Scientist: The target is a bacterial GDP-mannose pyrophosphatase, and the binder is a 67-residue minibinder.

The target sequence is MVEIKTLSSRTVYQNQWMRLREDSIERKDGSQGIYSVVEKPDFAVILPVEGDQVYVVEQYRYPLGVRTLELPQGAWELSPGEAPETVARGELAEETGLRARTLTWVGYQKLAQGYSTQGYHIWLASDFEQGAQALDAEEIGLVCRHMPVSEFAGRIASGEITDATSVSAFLLARLKGLV

The starting design is SEKEELRRYVQIDLGIVRYLIRKYPRKKAPAGSGAIIAALSEQRRRYEAEMRQKEQELAQLDEELAQ

Structure prediction before any mutation:
Amino acid sequence: MVEIKTLSSRTVYQNQWMRLREDSIERKDGSQGIYSVVEKPDFAVILPVEGDQVYVVEQYRYPLGVRTLELPQGAWELSPGEAPETVARGELAEETGLRARTLTWVGYQKLAQGYSTQGYHIWLASDFEQGAQALDAEEIGLVCRHMPVSEFAGRIASGEITDATSVSAFLLARLKGLV
Amino acid sequence: SEKEELRRYVQIDLGIVRYLIRKYPRKKAPAGSGAIIAALSEQRRRYEAEMRQKEQELAQLDEELAQ
């Protein structure tokens, strides 16, 4: 059922990471308006756990001007023909060197559904082999480390971890009894 | 069986390496970038070598499992 009609759509801006479109719309009562939509590919968020340890990354987030502590995550910029599991393994290996032998789908979330189409798949990863590090030289300063799961949960509870994607992934996995 | 599990691990590694090669395609380097070109070429060469090795390992395991 369509509650709001799209009357027309135009690209306002596009680069290799995002498309911003502006739609003319018609609501159920016939009134017209505009709606701006950010299109970005879905990405993977990976919760890598071994024993009581979780692997995390620390990196600079340009829009915020600070370094943040996060779960490994990466944007899907490739063809939709790639298996989502292969994407998750590849992104994890890129950022951490970890090659997961076990990967469990936890769920799917929308990031900011009020203005963006983007969502993310959440994966629980385990049973690792350390591969050759594949970091892009342009990702200077990205650090991989690990900590007890209880410590990570505590940093979420205290508000030290501000990445909503990491918080949601961890809490959904916990709600499902997976961690 | 041990060979079937090893085959699965080889397939996983091959998938990862192919993904990394595809995500980071060969890039043209600026003029005067000899050391940078060499480093990028070496990284690319290592991925491609691993891909070839894993393809050979997979083919051999497939042959052995068919017997």

What is the site like?

Colleague: It centers on a target helix bearing R89, G90, E91 and E94, flanked by loops and a strand carrying R99 and R101. The binder's first helix lays I12, I16, Y19 and L20 across it, with D13 and K23 forming salt bridges. Its second helix adds Y47 and E50. Every structure and outcome here is computed, not measured.

Scientist: We'll call the best design so far the template. What is the expected outcome of the first trial, I12L+K23N?

Colleague: Binding is likely much impaired. In the template, I12 rests against target R89 and R101, and K23 pairs with target E91 and E94. Leucine branches differently, and asparagine is short and neutral. Either could matter, but the variant has no reliable pose to inspect.

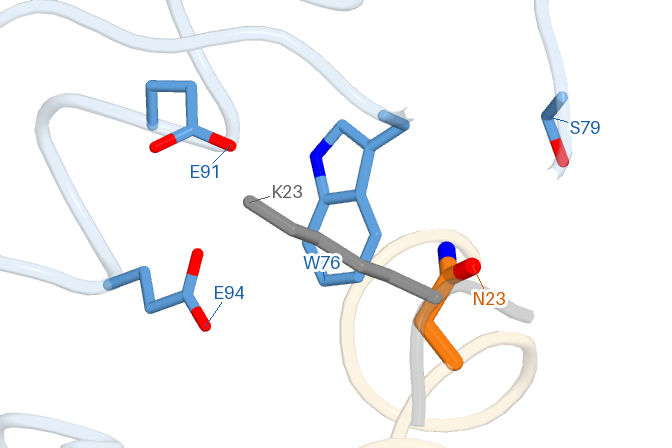
Binder edit K23N near target W76, E91 and E94, with the old side chain gray, the new one orange and target residues blue. Throughout, dashed lines are the polar contacts of just the one model drawn; the discussion ignores those that don't recur across predictions.

Scientist: Does Y19H+Y47R leave the target bound more firmly?

Colleague: No, far less firmly, by prediction, and the docking becomes uncertain. Y19 covers target V87 and G90 and hydrogen-bonds to E91, while Y47 leans on target A134. Glycine leaves room for a broad ring, which the smaller histidine may fill poorly, though Y47R could also contribute.

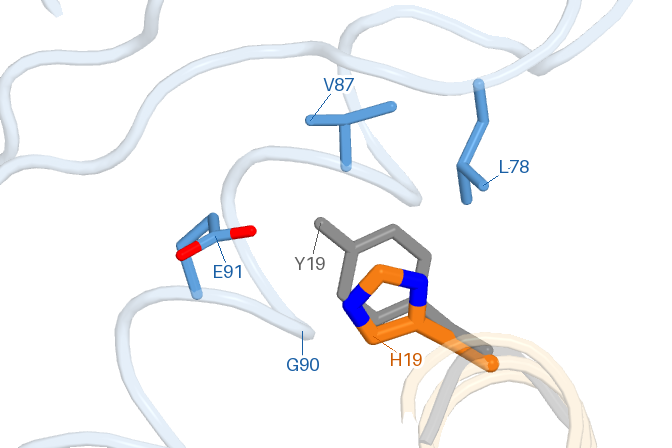
Y19H near target V87, G90 and E91, overlaid on the template's pose.

Scientist: With Y19R+L20N, does binding drop?

Colleague: Yes, it is predicted to drop steeply, with no dependable placement. Arginine could in principle pair with target E91, but lacks tyrosine's ring. Asparagine replaces the leucine lying against target E94. Together they probably make a snug patch too polar.

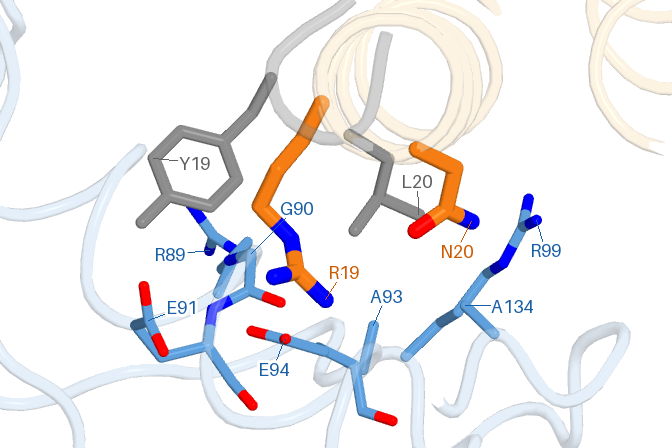
Y19R+L20N near target G90, E91 and E94, overlaid on the template's pose.

Scientist: Does Y19G+K23Y help or hurt?

Colleague: It hurts badly in the model, which finds no convincing pose. Glycine removes the side chain at binder position 19 and tends to loosen helices. Tyrosine at 23 cannot supply the charge that pairs with target E91 and E94.

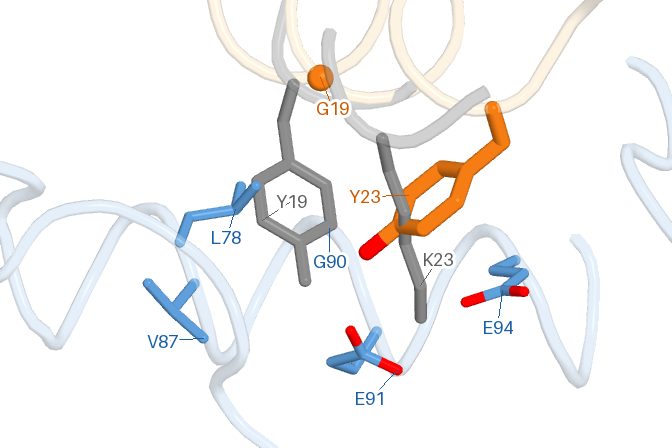
Y19G+K23Y near target V87, G90, E91 and E94, overlaid on the template's pose.

Scientist: Is P30I+M51L a better binder, worse or equivalent?

Colleague: A better predicted binder, and it becomes the template. P30 has no lasting target contact, whereas I30 reaches target W17; neither residue at 51 engages the target. Binder R26 and K27 gain salt bridges to target E77 and E94, respectively, while binder Y24 lets go of E94. Replacing proline may steady the helix end, but M51L could share the credit.

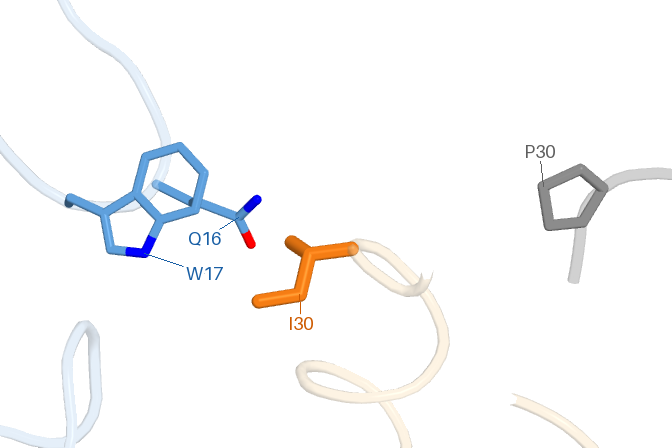
P30I near target Q16 and W17, with the earlier binder overlaid on the variant's pose.

Scientist: What does D13E+R46K do to binding?

Colleague: Decline, as predicted against the template. D13 bridges target R99 and R101. The longer E13 keeps R99, loses R101 and lies near the like-charged target E129. Binder position 46 has no steady contact either way, so I suspect aspartate's length matters as well as its charge.

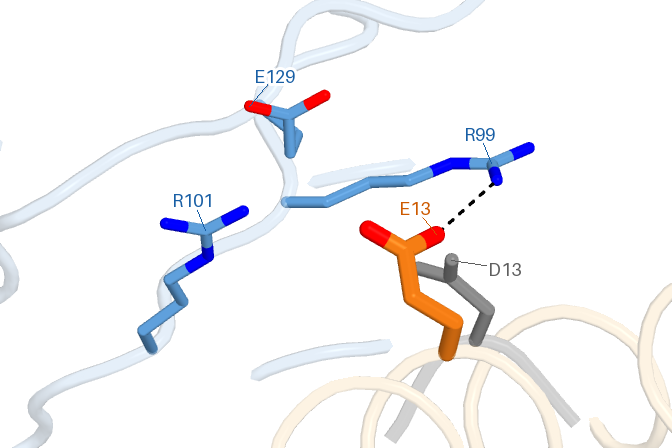
D13E near target R99, R101 and E129.

Scientist: What is expected of D13Q+Q43H?

Colleague: Likely a large impairment. Q13 touches and hydrogen-bonds to target R99, but being neutral it forms no salt bridges. On the second helix, Q43 only grazes target D136, while H43 settles against A134 and D136. The lost charge seems the likelier cause.

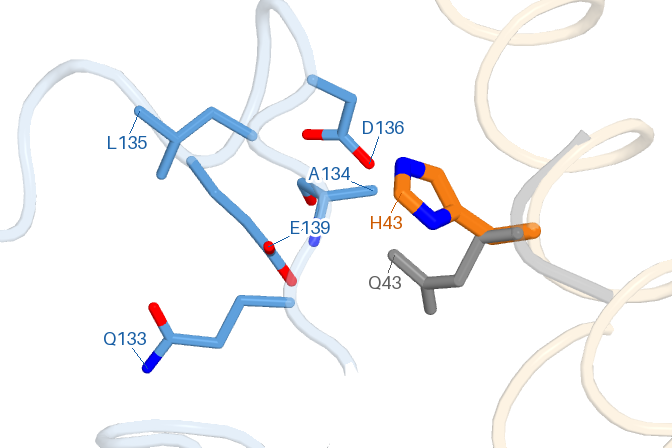
Q43H near target A134, L135 and D136.

Scientist: I'm curious whether V17Q+Y19N gives a firmer hold.

Colleague: No, a much weaker one is predicted, without a trustworthy pose. V17 merely brushes target R99, but Y19 here spans target W76, V87, G90 and E91. Asparagine can hydrogen-bond, yet is probably too small to cover that surface.

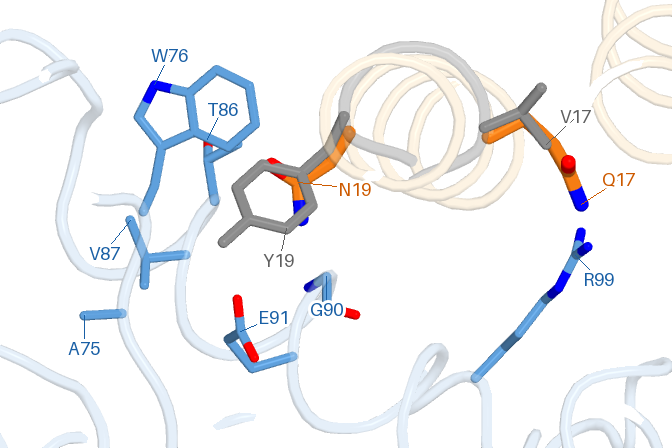
V17Q+Y19N near target W76, V87, G90, E91 and R99, overlaid on the template's pose.

Scientist: Does binding fall with S41E+R46A?

Colleague: No, predicted binding holds about steady, and the template stays. Neither second-helix position has a persistent target contact before or after, which may be why their charges can change.

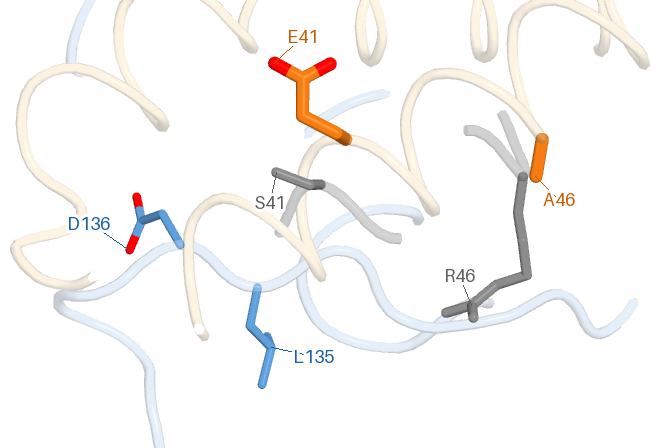
S41E+R46A near target L135 and D136.

Scientist: Would K23R+K27A help or hurt?

Colleague: It is predicted to hurt. R23 keeps lysine's contacts with target W76 and E94, but trades the E91 salt bridge for one to D136. A27 gives up its bridge to E94. Binder R26 also loses target E77, though binder Q43 gains a hydrogen bond to the target's L135 backbone. Less pairing with this acidic patch is a plausible cause.

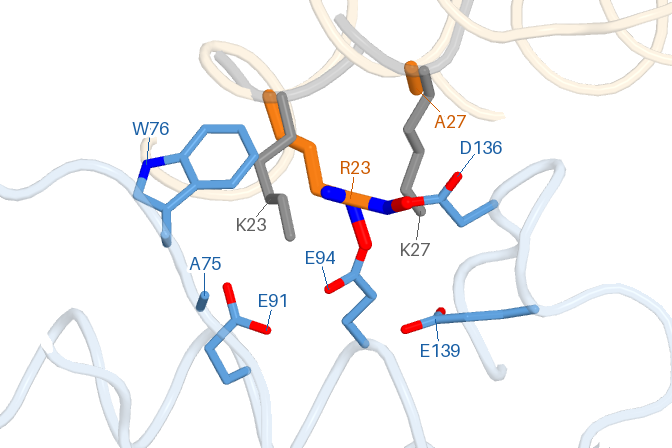
K23R+K27A near target W76, E91, E94 and D136.

Scientist: How does D13Q+I16L+Y47S+E50Q compare: better, worse or equivalent?

Colleague: Far worse by prediction, with no settled pose. The edits neutralize D13 and E50, which both pair with target R99. They also reshape I16, which lies against target R89 and R99, and shrink Y47, here just skimming target Q133. Losing the acids is a reasonable suspect, but no edit is isolated.

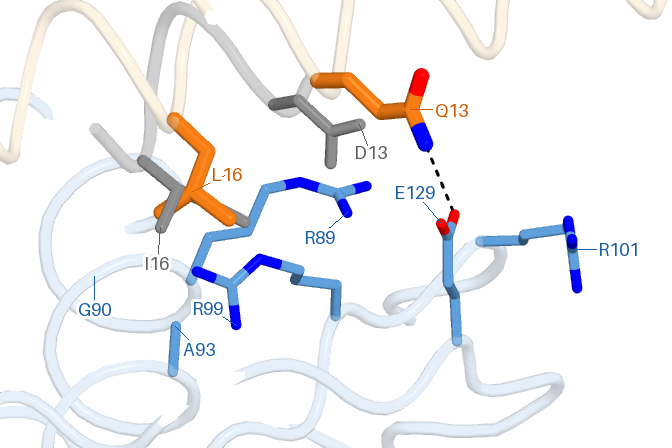
D13Q+I16L near target R89, A93, R99 and R101.

Scientist: A verdict on Y9N+K27R+E42A+Q56A?

Colleague: Improvement, in the prediction, so this is the new template. N9 still touches target R101, and R27 retains the bridge to target E94. Binder positions 42 and 56 stay clear of the target, and binder I30 loses target W17. These contacts don't explain the gain. Alanine's preference for helices might contribute.

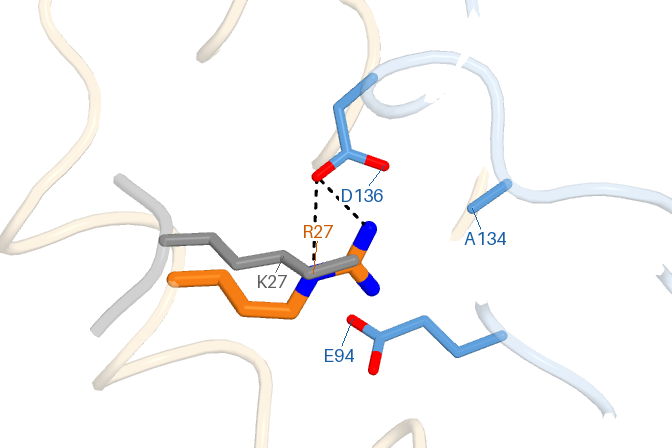
K27R near target E94, A134 and D136.

Scientist: What is the expected result of I16V+Y19F?

Colleague: Likely severe impairment. V16 still meets target R89 and R99, with one carbon fewer. F19 stays over target V87, G90 and E91 and exchanges T86 for W76, but has no hydroxyl to bond with E91. That bond may matter greatly, although looser packing by valine could too.

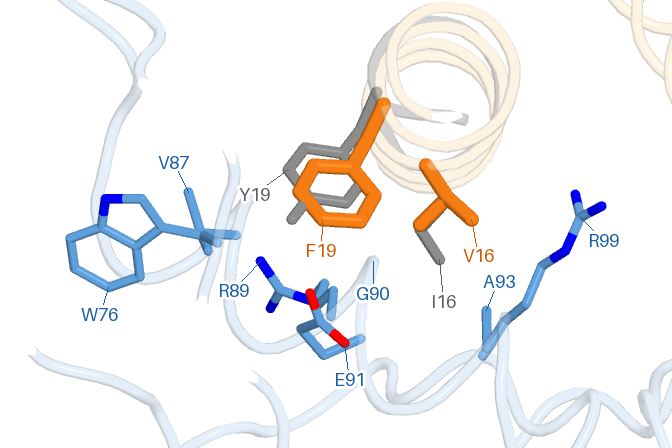
I16V+Y19F near target V87, R89, G90, E91 and R99.

Scientist: Is the target held more firmly with P25E+I36E?

Colleague: Yes, more firmly in the model, and both edits join the template. Neither glutamate makes a steady target contact, and I36 had only grazed target E139. The pose shifts, however: binder Y24 hydrogen-bonds to the target's A134 backbone, and binder R26 switches from target E77 to E82. The benefit looks indirect, perhaps from removing another first-helix proline.

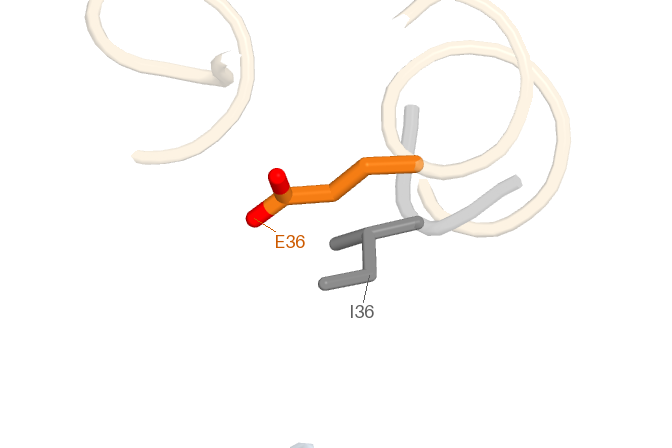
I36E, with the earlier binder overlaid on the variant's pose and no target residue close enough to draw.

Scientist: Does G32S+Q60R lower binding?

Colleague: No, it is expected to stay about level, so the template is unchanged. Position 32 is in the binder's loop and 60 in its second helix, and neither engages the target before or after.

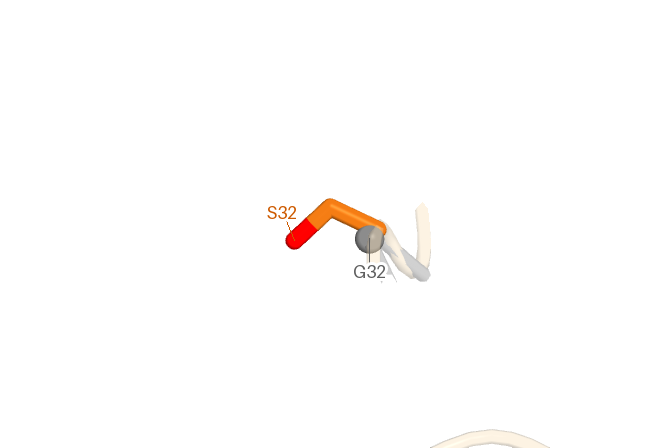
G32S, with no target residue close enough to draw.

Scientist: And I12W+L20Y, help or hurt?

Colleague: It hurts greatly, by prediction. W12 extends beyond target R89 and R101 to A100 and T102. Y20 keeps leucine's contact with target E94 and hydrogen-bonds to the G90 and E94 backbone. But the Y24 bond to target A134 and the R26 bridge to target E82 vanish, and binder D13 nears the like-charged target E129. The bulky rings may push the helix out of its preferred seat.

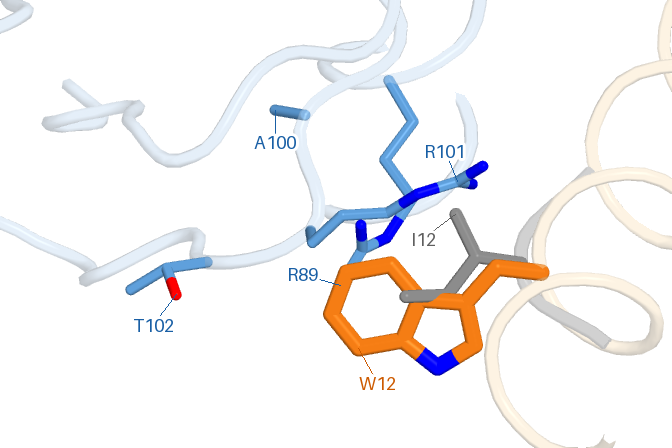
I12W near target R89, A100, R101 and T102.

Scientist: Is K3L+R27K better, worse or equivalent?

Colleague: About equivalent in predicted binding, and it isn't carried forward. Binder position 3 stays off the target. R27 now rests on and pairs with target D136; lysine loses that packing but keeps the salt bridge, suggesting that either positive residue serves.

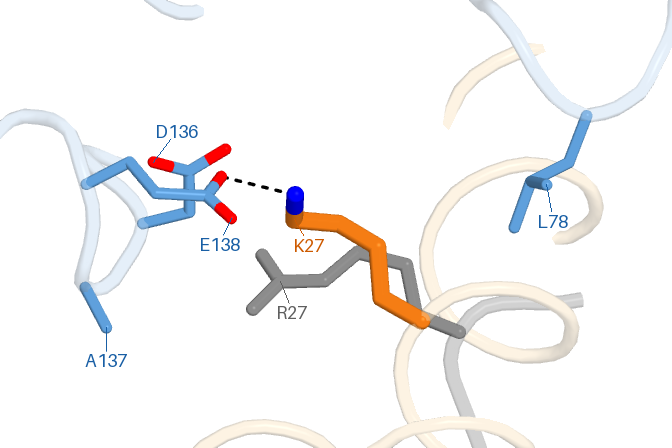
R27K near target L78, D136 and E138.

Scientist: Which design is best overall?

Colleague: The one carrying Y9N+P25E+K27R+P30I+I36E+E42A+M51L+Q56A. It is predicted to bind far better than the start, with a confidently modelled interface.

Its sequence is SEKEELRRNVQIDLGIVRYLIRKYERRKAIAGSGAEIAALSAQRRRYEAELRQKEAELAQLDEELAQ

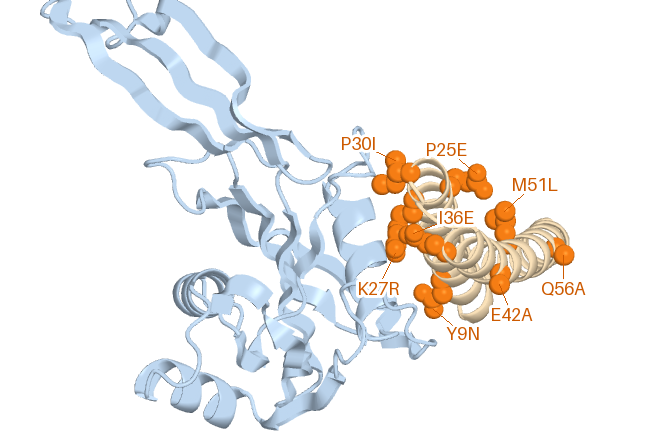
The whole final complex, with the target pale blue, the binder pale orange and side chains differing from the start as orange spheres.

Scientist: So what does this target want from a binder?

Colleague: Edits always come in groups, so individual roles are inferred. The predictions favor a helix with medium-sized aliphatic residues: I12 and I16 against the stems of target R89, R99 and R101, and L20 against target E94. They favor tyrosine at binder 19, with its ring over target V87 and G90 and its hydroxyl at E91.

Around that core, they favor complementary charges. Binder D13 meets target R99 and R101, supported by E50 at R99. Binder K23 meets target E91 and E94, R22 and R26 meet target E82, and arginine or lysine at 27 meets target D136. The best design also sets Y24 and Y47 by target A134, and I30 against target L78.

The predictions disfavor variants that replace Y19 or K23, lengthen or neutralize D13, or put bulky rings at 12 and 20. The gains come with edits outside the core, including the replacement of prolines at 25 and 30.